# Shaping a Minibinder Against a PaaI Family Thioesterase

Our target is a PaaI family thioesterase from Moraxellaceae, with this sequence: MEENRPNNRAAHINQLILEGIPASNASGFRVDQVDLPTVTCILPFHAKQIRPGNTISGPTMMMLADAAMYALILALDDTQRMSVTQDLHIHFLARPAAAQDLQAIVTLVKQGRRSVVMRVDIYSVASESEKKLVAFATGTYALVI

Our starting design is a minibinder of 63 residues: SIRDEFLEFFKALFPDARDFRRESTEDSFTFSGRKGKLRLDVTMDFYDDGTITVSMSVREIDQ

Here is the predicted structure of the unmutated complex.
């Protein structure tokens, strides 16, 4: 009995995200693991993401943070497909290394009746055991009532 | 520039938006716009140590 197969919950959420955030579809964004109160997401490196200076852009990391928050919302309640970003605050701490995947780890901070507050940590991943924090964000989603 | 990258990104989020306003100083950039009942407000701050912050909010306006 193998318990580490791809999470069906992650696959379901990935399908909902495909439908709800069109820009993230082209990026290759995926939910990798749902382990509430956290969700782990990956943004694979694509040659199309390279900017002058061979780095991934700030808007790309901001989109990753927002997509990760949306993934957490859907993991909490998959009827919230129409929930929307109310605010997002992001700190760009370091440049991601060229040709590395990005990992976003989103954590529930507070789940209110009308809104959800979340934290996102974004890492540039060199290997399974080596990653560097490159951005940190907080944000709020407004729920559909 | 990084300011232009973010401006282009935010414009793409609000295509055909109206009432665009932007201000730029040495240490900051602000952008706002609206589409229908939604208003987007963005502030970028640039710090001496190379840190950049971006704050974005979206709110529904009563009109």
């Amino acid at each position: 009995m193998e318990e580490n197969r791809p999470n069906n919950r992650a696959a379901h959420i990935n399908q909902l995200i495909l439908e709800g955030i069109p820009a993230s579809n082209a990026s290759g964004f995926r939910v990798d693991q749902v382990d509430l109160p956290t969700v782990t997401c990956i943004l694979p490196f694509h040659a199309k993401q390279i900017r002058p200076g061979n780095t991934i852009s700030g808007p790309t990391m901001m989109m990753l943070a927002d997509a990760a928050m949306y993934a957490l919302i859907l993991a909490l309640d998959d009827t919230q497909r129409m929930s929307v970003t109310q605010d997002l605050h992001i700190h760009f701490l370091a440049r991601p290394a060229a040709a590395q995947d990005l990992q976003a780890i989103v954590t529930l901070v507070k789940q209110g009746r009308r809104s959800v507050v979340m934290r996102v940590d974004i890492y540039s991943v060199a290997s399974e055991s080596e990653k560097k924090l490159v951005a940190f964000a907080t944000g709020t989603y407004a729920l559909v009532i | 520039s990084i300011r232009d990258e973010f401006l282009e990104f935010f414009k793409a989020l609000f295509p055909d938006a109206r009432d665009f306003r932007r201000e730029s100083t040495e240490d900051s950039f602000t952008f706002s716009g609206r589409k229908g009942k939604l208003r987007l407000d963005v502030t970028m701050d640039f710090y001496d140590d190379g840190t950049i912050t971006v704050s974005m909010s979206v709110r529904e306006i009563d009109q």

Let's look at the site. The target offers a strand running from T85 to L93, a neighbouring helical patch formed by G58, P59, M62 and M63, and R51 on a loop. The binder lays its fourth strand alongside the target's strand, pairing through backbone hydrogen bonds. Its first helix rests on the helical patch.

All the structures and binding effects here are computed estimates, and would take experiments to confirm. Each step changes the binder and compares the result with the current lead, initially the starting design.

## 1. E5H+F10I+M56L

We begin with both parts of the interface. Binder E5 forms a salt bridge with target R51, while binder F10 and M56 both lean on target M62.

Computed binding goes down, so we keep the starting design. L56 preserves the old contacts, but H5 finds no steady partner and I10 only grazes M62. The lost charge pair and the smaller side chain at 10 are both plausible causes.

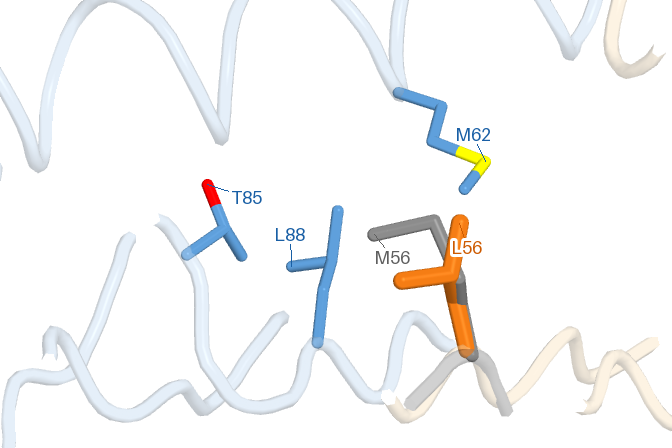
Binder M56L near target M62, T85 and L88, with the old side chain in gray, the new one in orange and target residues in blue. Here and below, any dashes link polar atoms that lie close in one sampled model; the discussion ignores those that don't recur across predictions.

## 2. F9Y+V58I

F9, on the binder's helix, covers target P59 and M63. V58, on its fourth strand, makes a backbone hydrogen bond with target Q86.

The modelled interaction gets stronger, and this becomes the current lead. Y9 stays on P59, and I58 keeps the backbone bond. Both changes preserve the character of the side chain while adding a little bulk. The contacts don't explain the gain, though: Y9 no longer shows the M63 contact, and binder E5 stops packing against target R51.

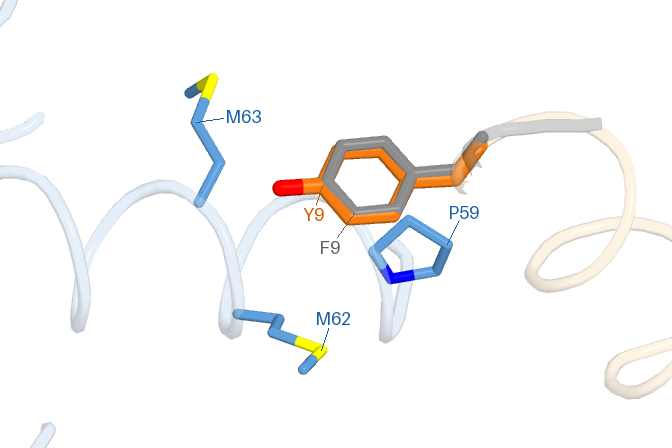
Binder F9Y beside target P59, M62 and M63.

## 3. F6R+F10K

Next, two helix phenylalanines become positively charged residues. Binder F6 nestles among target G58, P59, M62 and F92, and F10 touches M62.

This variant ranks far lower and is dropped. It has no reliable bound arrangement, so we cannot assign new contacts. The likely trouble is that charged groups are costly to remove from water, and this nonpolar patch offers them nothing in return.

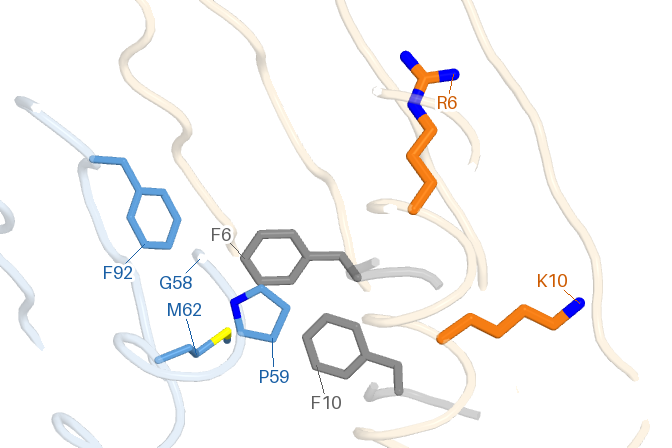
Binder F6R+F10K, overlaid on the earlier design's pose, with target G58, P59, M62 and F92.

## 4. E5P+Y9W

In the current lead, binder E5 and Y9 sit a helical turn apart, and both touch target P59.

Computed binding falls steeply, and we keep neither change. P5 still touches P59, but W9 lies against target M62 instead, and binder F10 loses its own contact there. The larger ring may crowd its neighbour. Proline, lacking a backbone NH, could also disturb the helix.

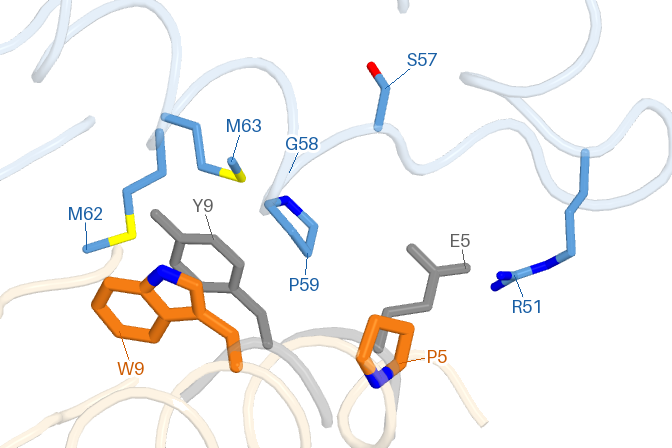
Binder E5P+Y9W near target R51, P59, M62 and M63.

## 5. R39Q+S57R

Binder R39, on the third strand, has no lasting contact with the target. Binder S57 just brushes target Q86 and D87.

The ranking is about the same, so the current lead stays. Q39 remains out of contact, while R57 lies against D87. Arginine beside aspartate looks attractive, but no salt bridge appears, and water may screen the charges.

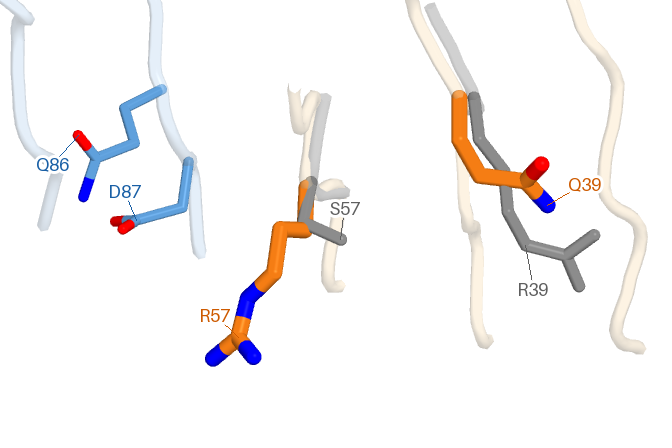
Binder R39Q+S57R, with target Q86 and D87.

## 6. E5D+D19L+I52M

Binder E5 touches target P59, and D19 has no steady target partner. Binder I52 both packs against target F92 and pairs with its backbone.

Computed binding goes up, and all three changes pass into the new lead. D5 and M52 keep their predecessors' contacts, and L19 stays off the interface. The additions are elsewhere: binder T51 meets target L93, T53 meets H89, and M56 meets L88. Perhaps flexible methionine lets the strands settle together more closely, but we can't credit any one change.

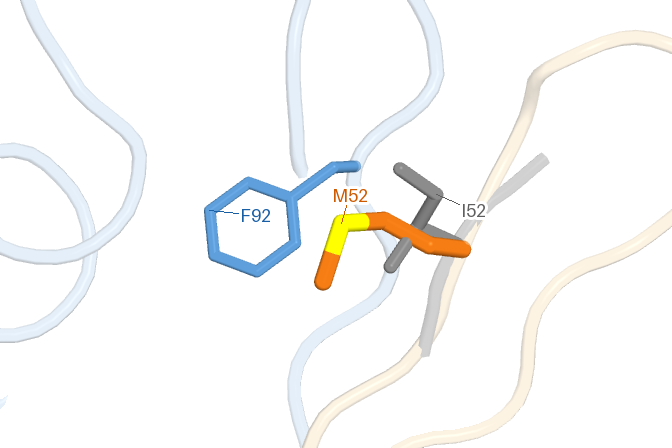
Binder I52M next to target F92.

## 7. F6M+Y9R

Back to the binder's helix. F6 touches target G58, P59, M62 and F92, and in the current lead Y9 spans P59, M62 and M63.

The modelled interaction gets much weaker, and the variant is set aside. M6 reaches only G58 and P59, and R9 only P59. Binder D5, F10 and T51 lose contacts too. Notice that the helix has let go of target M62. Broad aromatic rings probably cover this patch better than flexible chains do.

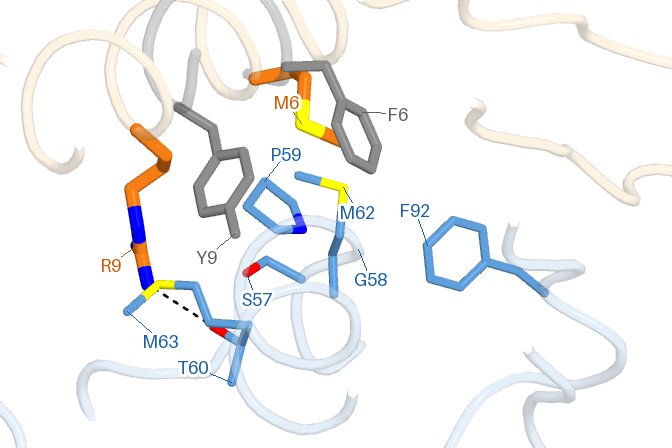
Binder F6M+Y9R facing target G58, P59, M62, M63 and F92.

## 8. D16G+T53S

Binder D16 sits in a loop, without a steady target contact. Binder T53 rests against target H89 and H91.

We see essentially no change in computed binding, and stay with the current lead. G16 makes no lasting contact either, and S53 keeps H91 but loses H89. The threonine's methyl group seems to contribute little here.

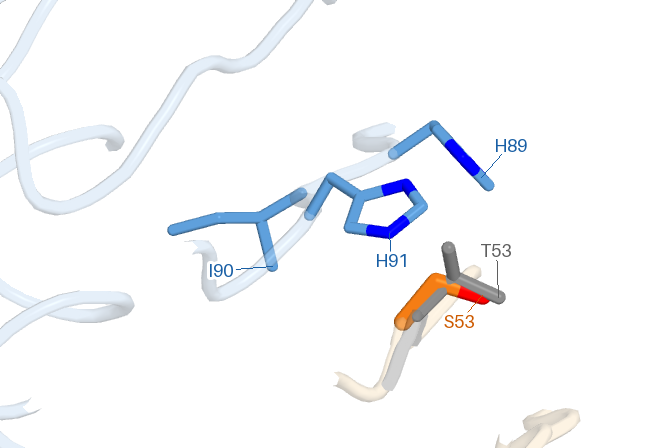
Binder T53S alongside target H89, I90 and H91.

## 9. F6A+T53V+S55T

This step trims binder F6, with its contacts to target G58, P59, M62 and F92, down to alanine. It also alters binder T53, which touches target H89 and H91, and S55, which hydrogen-bonds to H89.

The design ranks far lower and is discarded. Its placement on the target is too uncertain to read contacts from. Removing the ring probably leaves a gap in the hydrophobic centre, although the strand changes may share the blame.

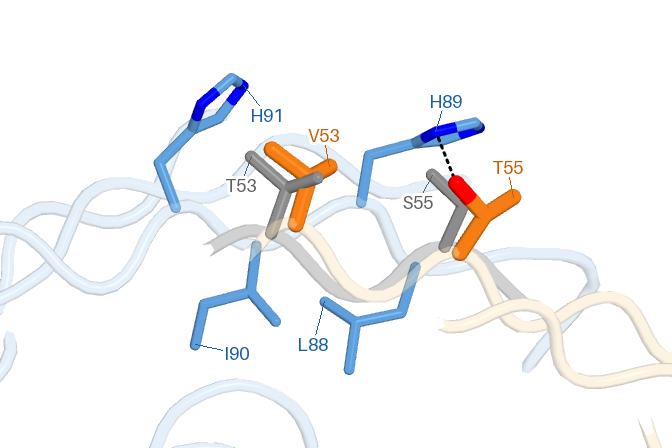
Binder T53V+S55T beside target L88, H89, I90 and H91.

## 10. M52F+M56V

Now we replace two methionines on the binder's pairing strand. M52 lies against target F92, and M56 against target M62 and L88.

Computed binding holds roughly level, so the current lead remains. F52 keeps the F92 contacts. V56 retains the backbone bond to L88 but loses the packing, while binder V54 slips off M62 and S55 stops packing on H89. Either those contacts are dispensable or the new ring compensates; this pair can't tell us which.

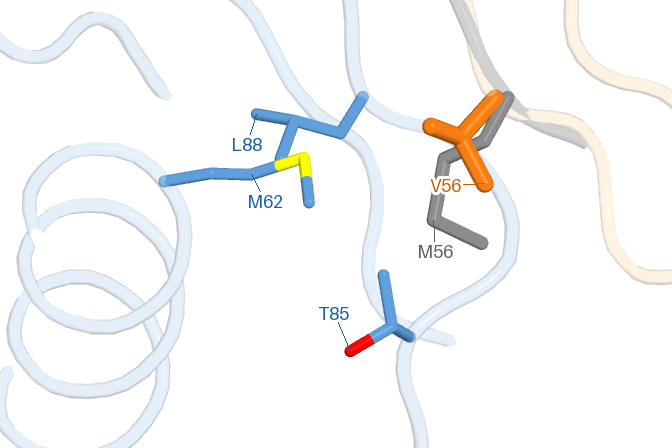
Binder M56V near target M62, T85 and L88.

## 11. M56I+S57H+I58T

Here are three consecutive binder residues. M56 touches target M62 and L88, S57 skims Q86 and D87, and I58 pairs with the backbone of Q86.

Down goes computed binding, by a large margin, and nothing is carried forward. Yet I56 and H57 reproduce the old contacts, and T58 even adds hydrogen bonds to the backbone of target T85 and Q86. The contacts don't account for this result. One possibility is that isoleucine's nonpolar bulk is worth more than those bonds.

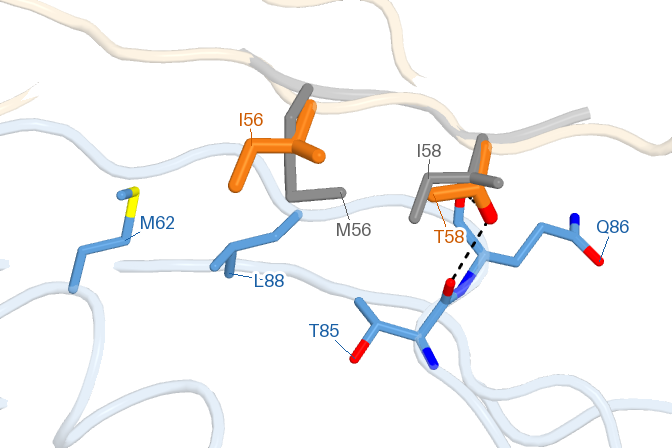
Binder M56I+I58T with target M62, T85, Q86 and L88.

## 12. M52Q+V54Y

Binder M52 packs against target F92. Binder V54 fits against M62 and F92 while pairing with the backbone of target I90.

The variant ranks far below the current lead, which we keep. No dependable pose emerges. Tyrosine may simply be too large for the valine's space, and glutamine brings a polar amide to a surface previously met by hydrophobic residues.

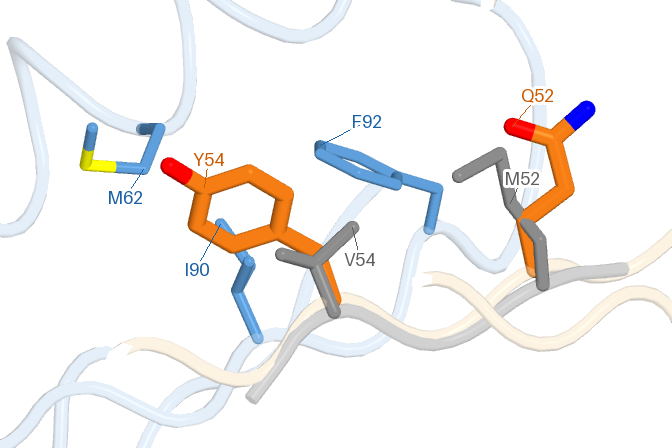
Binder M52Q+V54Y near target M62, I90 and F92.

## 13. F10H+I58T

Both of these changes add polarity. Binder F10 rests on target M62, and I58 has its backbone bond with target Q86.

The modelled interaction gets weaker, so we pass on this pair. H10 and T58 keep those contacts, while binder M56 shifts from target L88 to T85. Histidine is probably a poorer partner for methionine than phenylalanine is, but I58T also appeared in step 11, and either change could be responsible.

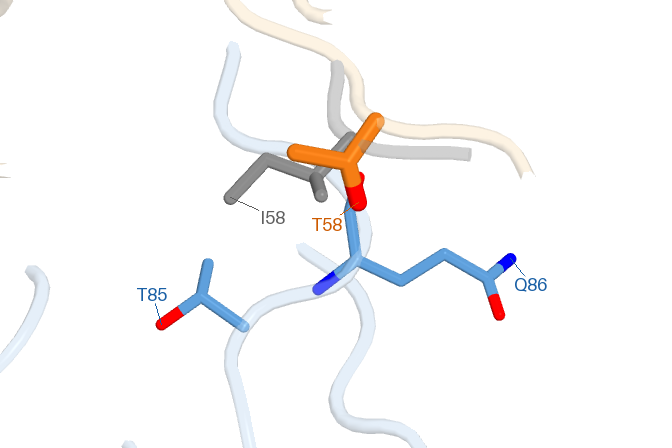
Binder I58T beside target T85 and Q86.

## 14. F6M+S57T+I58S

We revisit binder F6, set among target G58, P59, M62 and F92. With it go S57, lightly touching target Q86 and D87, and I58, paired with Q86.

Computed binding drops sharply, and the current lead is unchanged. T57 rests on D87, and S58 adds a hydrogen bond to the backbone of target T85. However, M6 again misses F92, binder T53 loses H89, and M56 stops packing against M62 and L88. The new polar bond apparently cannot make up for looser packing.

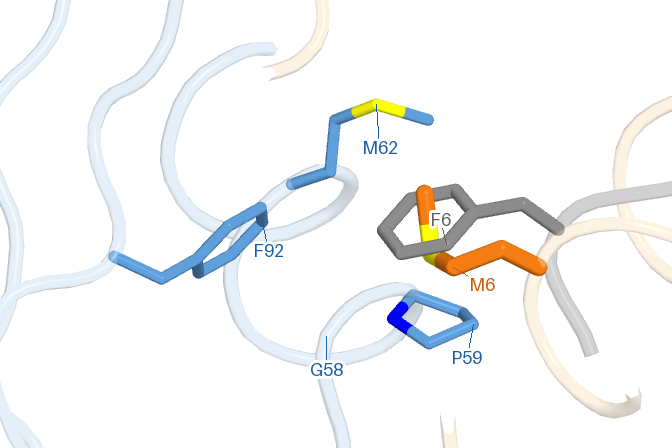
Binder F6M among target G58, P59, M62 and F92.

## 15. G33L+L38E

These changes lie on the binder's second and third strands. Neither G33 nor L38 has a steady contact with the target.

This design ranks higher and takes over as the current lead. L33 and E38 stay off the interface too, but binder M56 now also reaches target T85 and D87. The effect is presumably indirect. Leucine favors a strand more than glycine does, and might steady the sheet that presents M56, though its role can't be separated from that of E38.

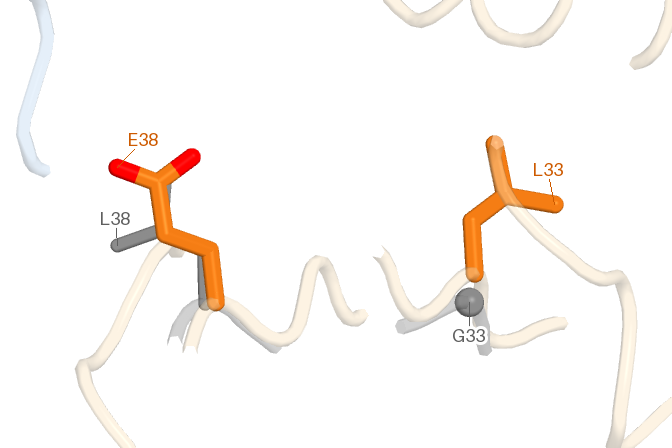
Binder G33L+L38E, with no target residue close enough to be drawn.

## 16. S28I+K37R+S57R

Binder S28, on the second strand, and K37, in a loop, have no lasting target partners. S57 makes only glancing contact with target Q86 and D87.

The modelled interaction is about as strong as before, and the changes are not adopted. I28 and R37 remain out of contact. R57 lies against D87, while binder M56 loses its contact with that residue. As in step 5, the arginine brings no evident benefit.

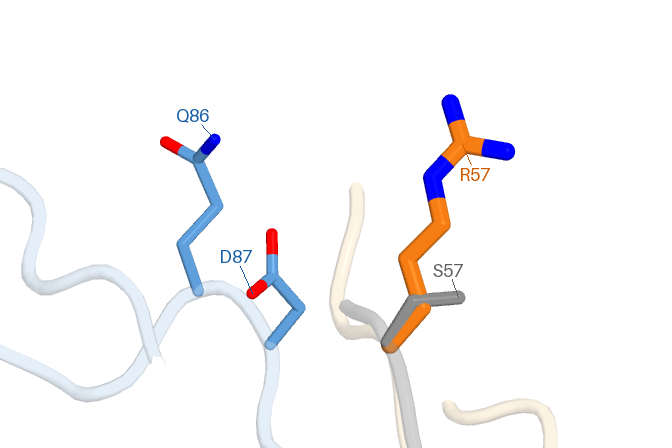
Binder S57R next to target Q86 and D87.

## What the target wants

The best design overall comes from step 15. It carries E5D+F9Y+D19L+G33L+L38E+I52M+V58I, ranks far higher than the start, and has a confidently predicted interface.

Here is its sequence: SIRDDFLEYFKALFPDARLFRRESTEDSFTFSLRKGKERLDVTMDFYDDGTMTVSMSIREIDQ

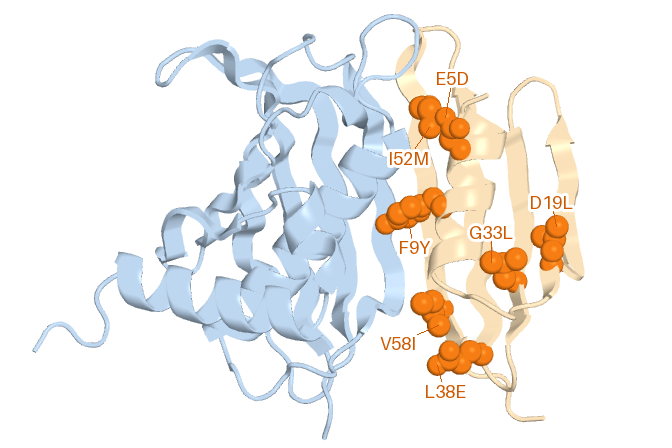
The final complex, with the target in pale blue, the binder in pale orange and side chains that differ from the start as orange spheres.

So what do the predictions favor? First, aromatic side chains on the binder's helix: F6 against target G58, P59, M62 and F92, Y9 across P59, M62 and M63, and F10 on M62. Every variant that replaces F6 ranks far lower, though always with other changes alongside. At the edge, acidic binder D5 forms a salt bridge with target R51.

Second, they favor a strand whose positions 52, 54, 56 and 58 pair with the backbone of target F92, I90, L88 and Q86. These positions suit nonpolar side chains: methionine or possibly phenylalanine at 52, compact valine at 54, methionine or possibly valine at 56, and isoleucine at 58. Between them, small polar residues at 53 and 55 meet target H89 and H91, while 57 tolerates serine or arginine. The supporting sheet deserves attention too, even where it touches nothing.

Finally, the predictions argue against charge or lost bulk in the aromatic cluster, and against polar replacements at 52 and 58. They also suggest caution with proline at 5, tryptophan at 9 and tyrosine at 54. Since these changes all came in combinations, the overall pattern is firmer than the verdict on any single residue.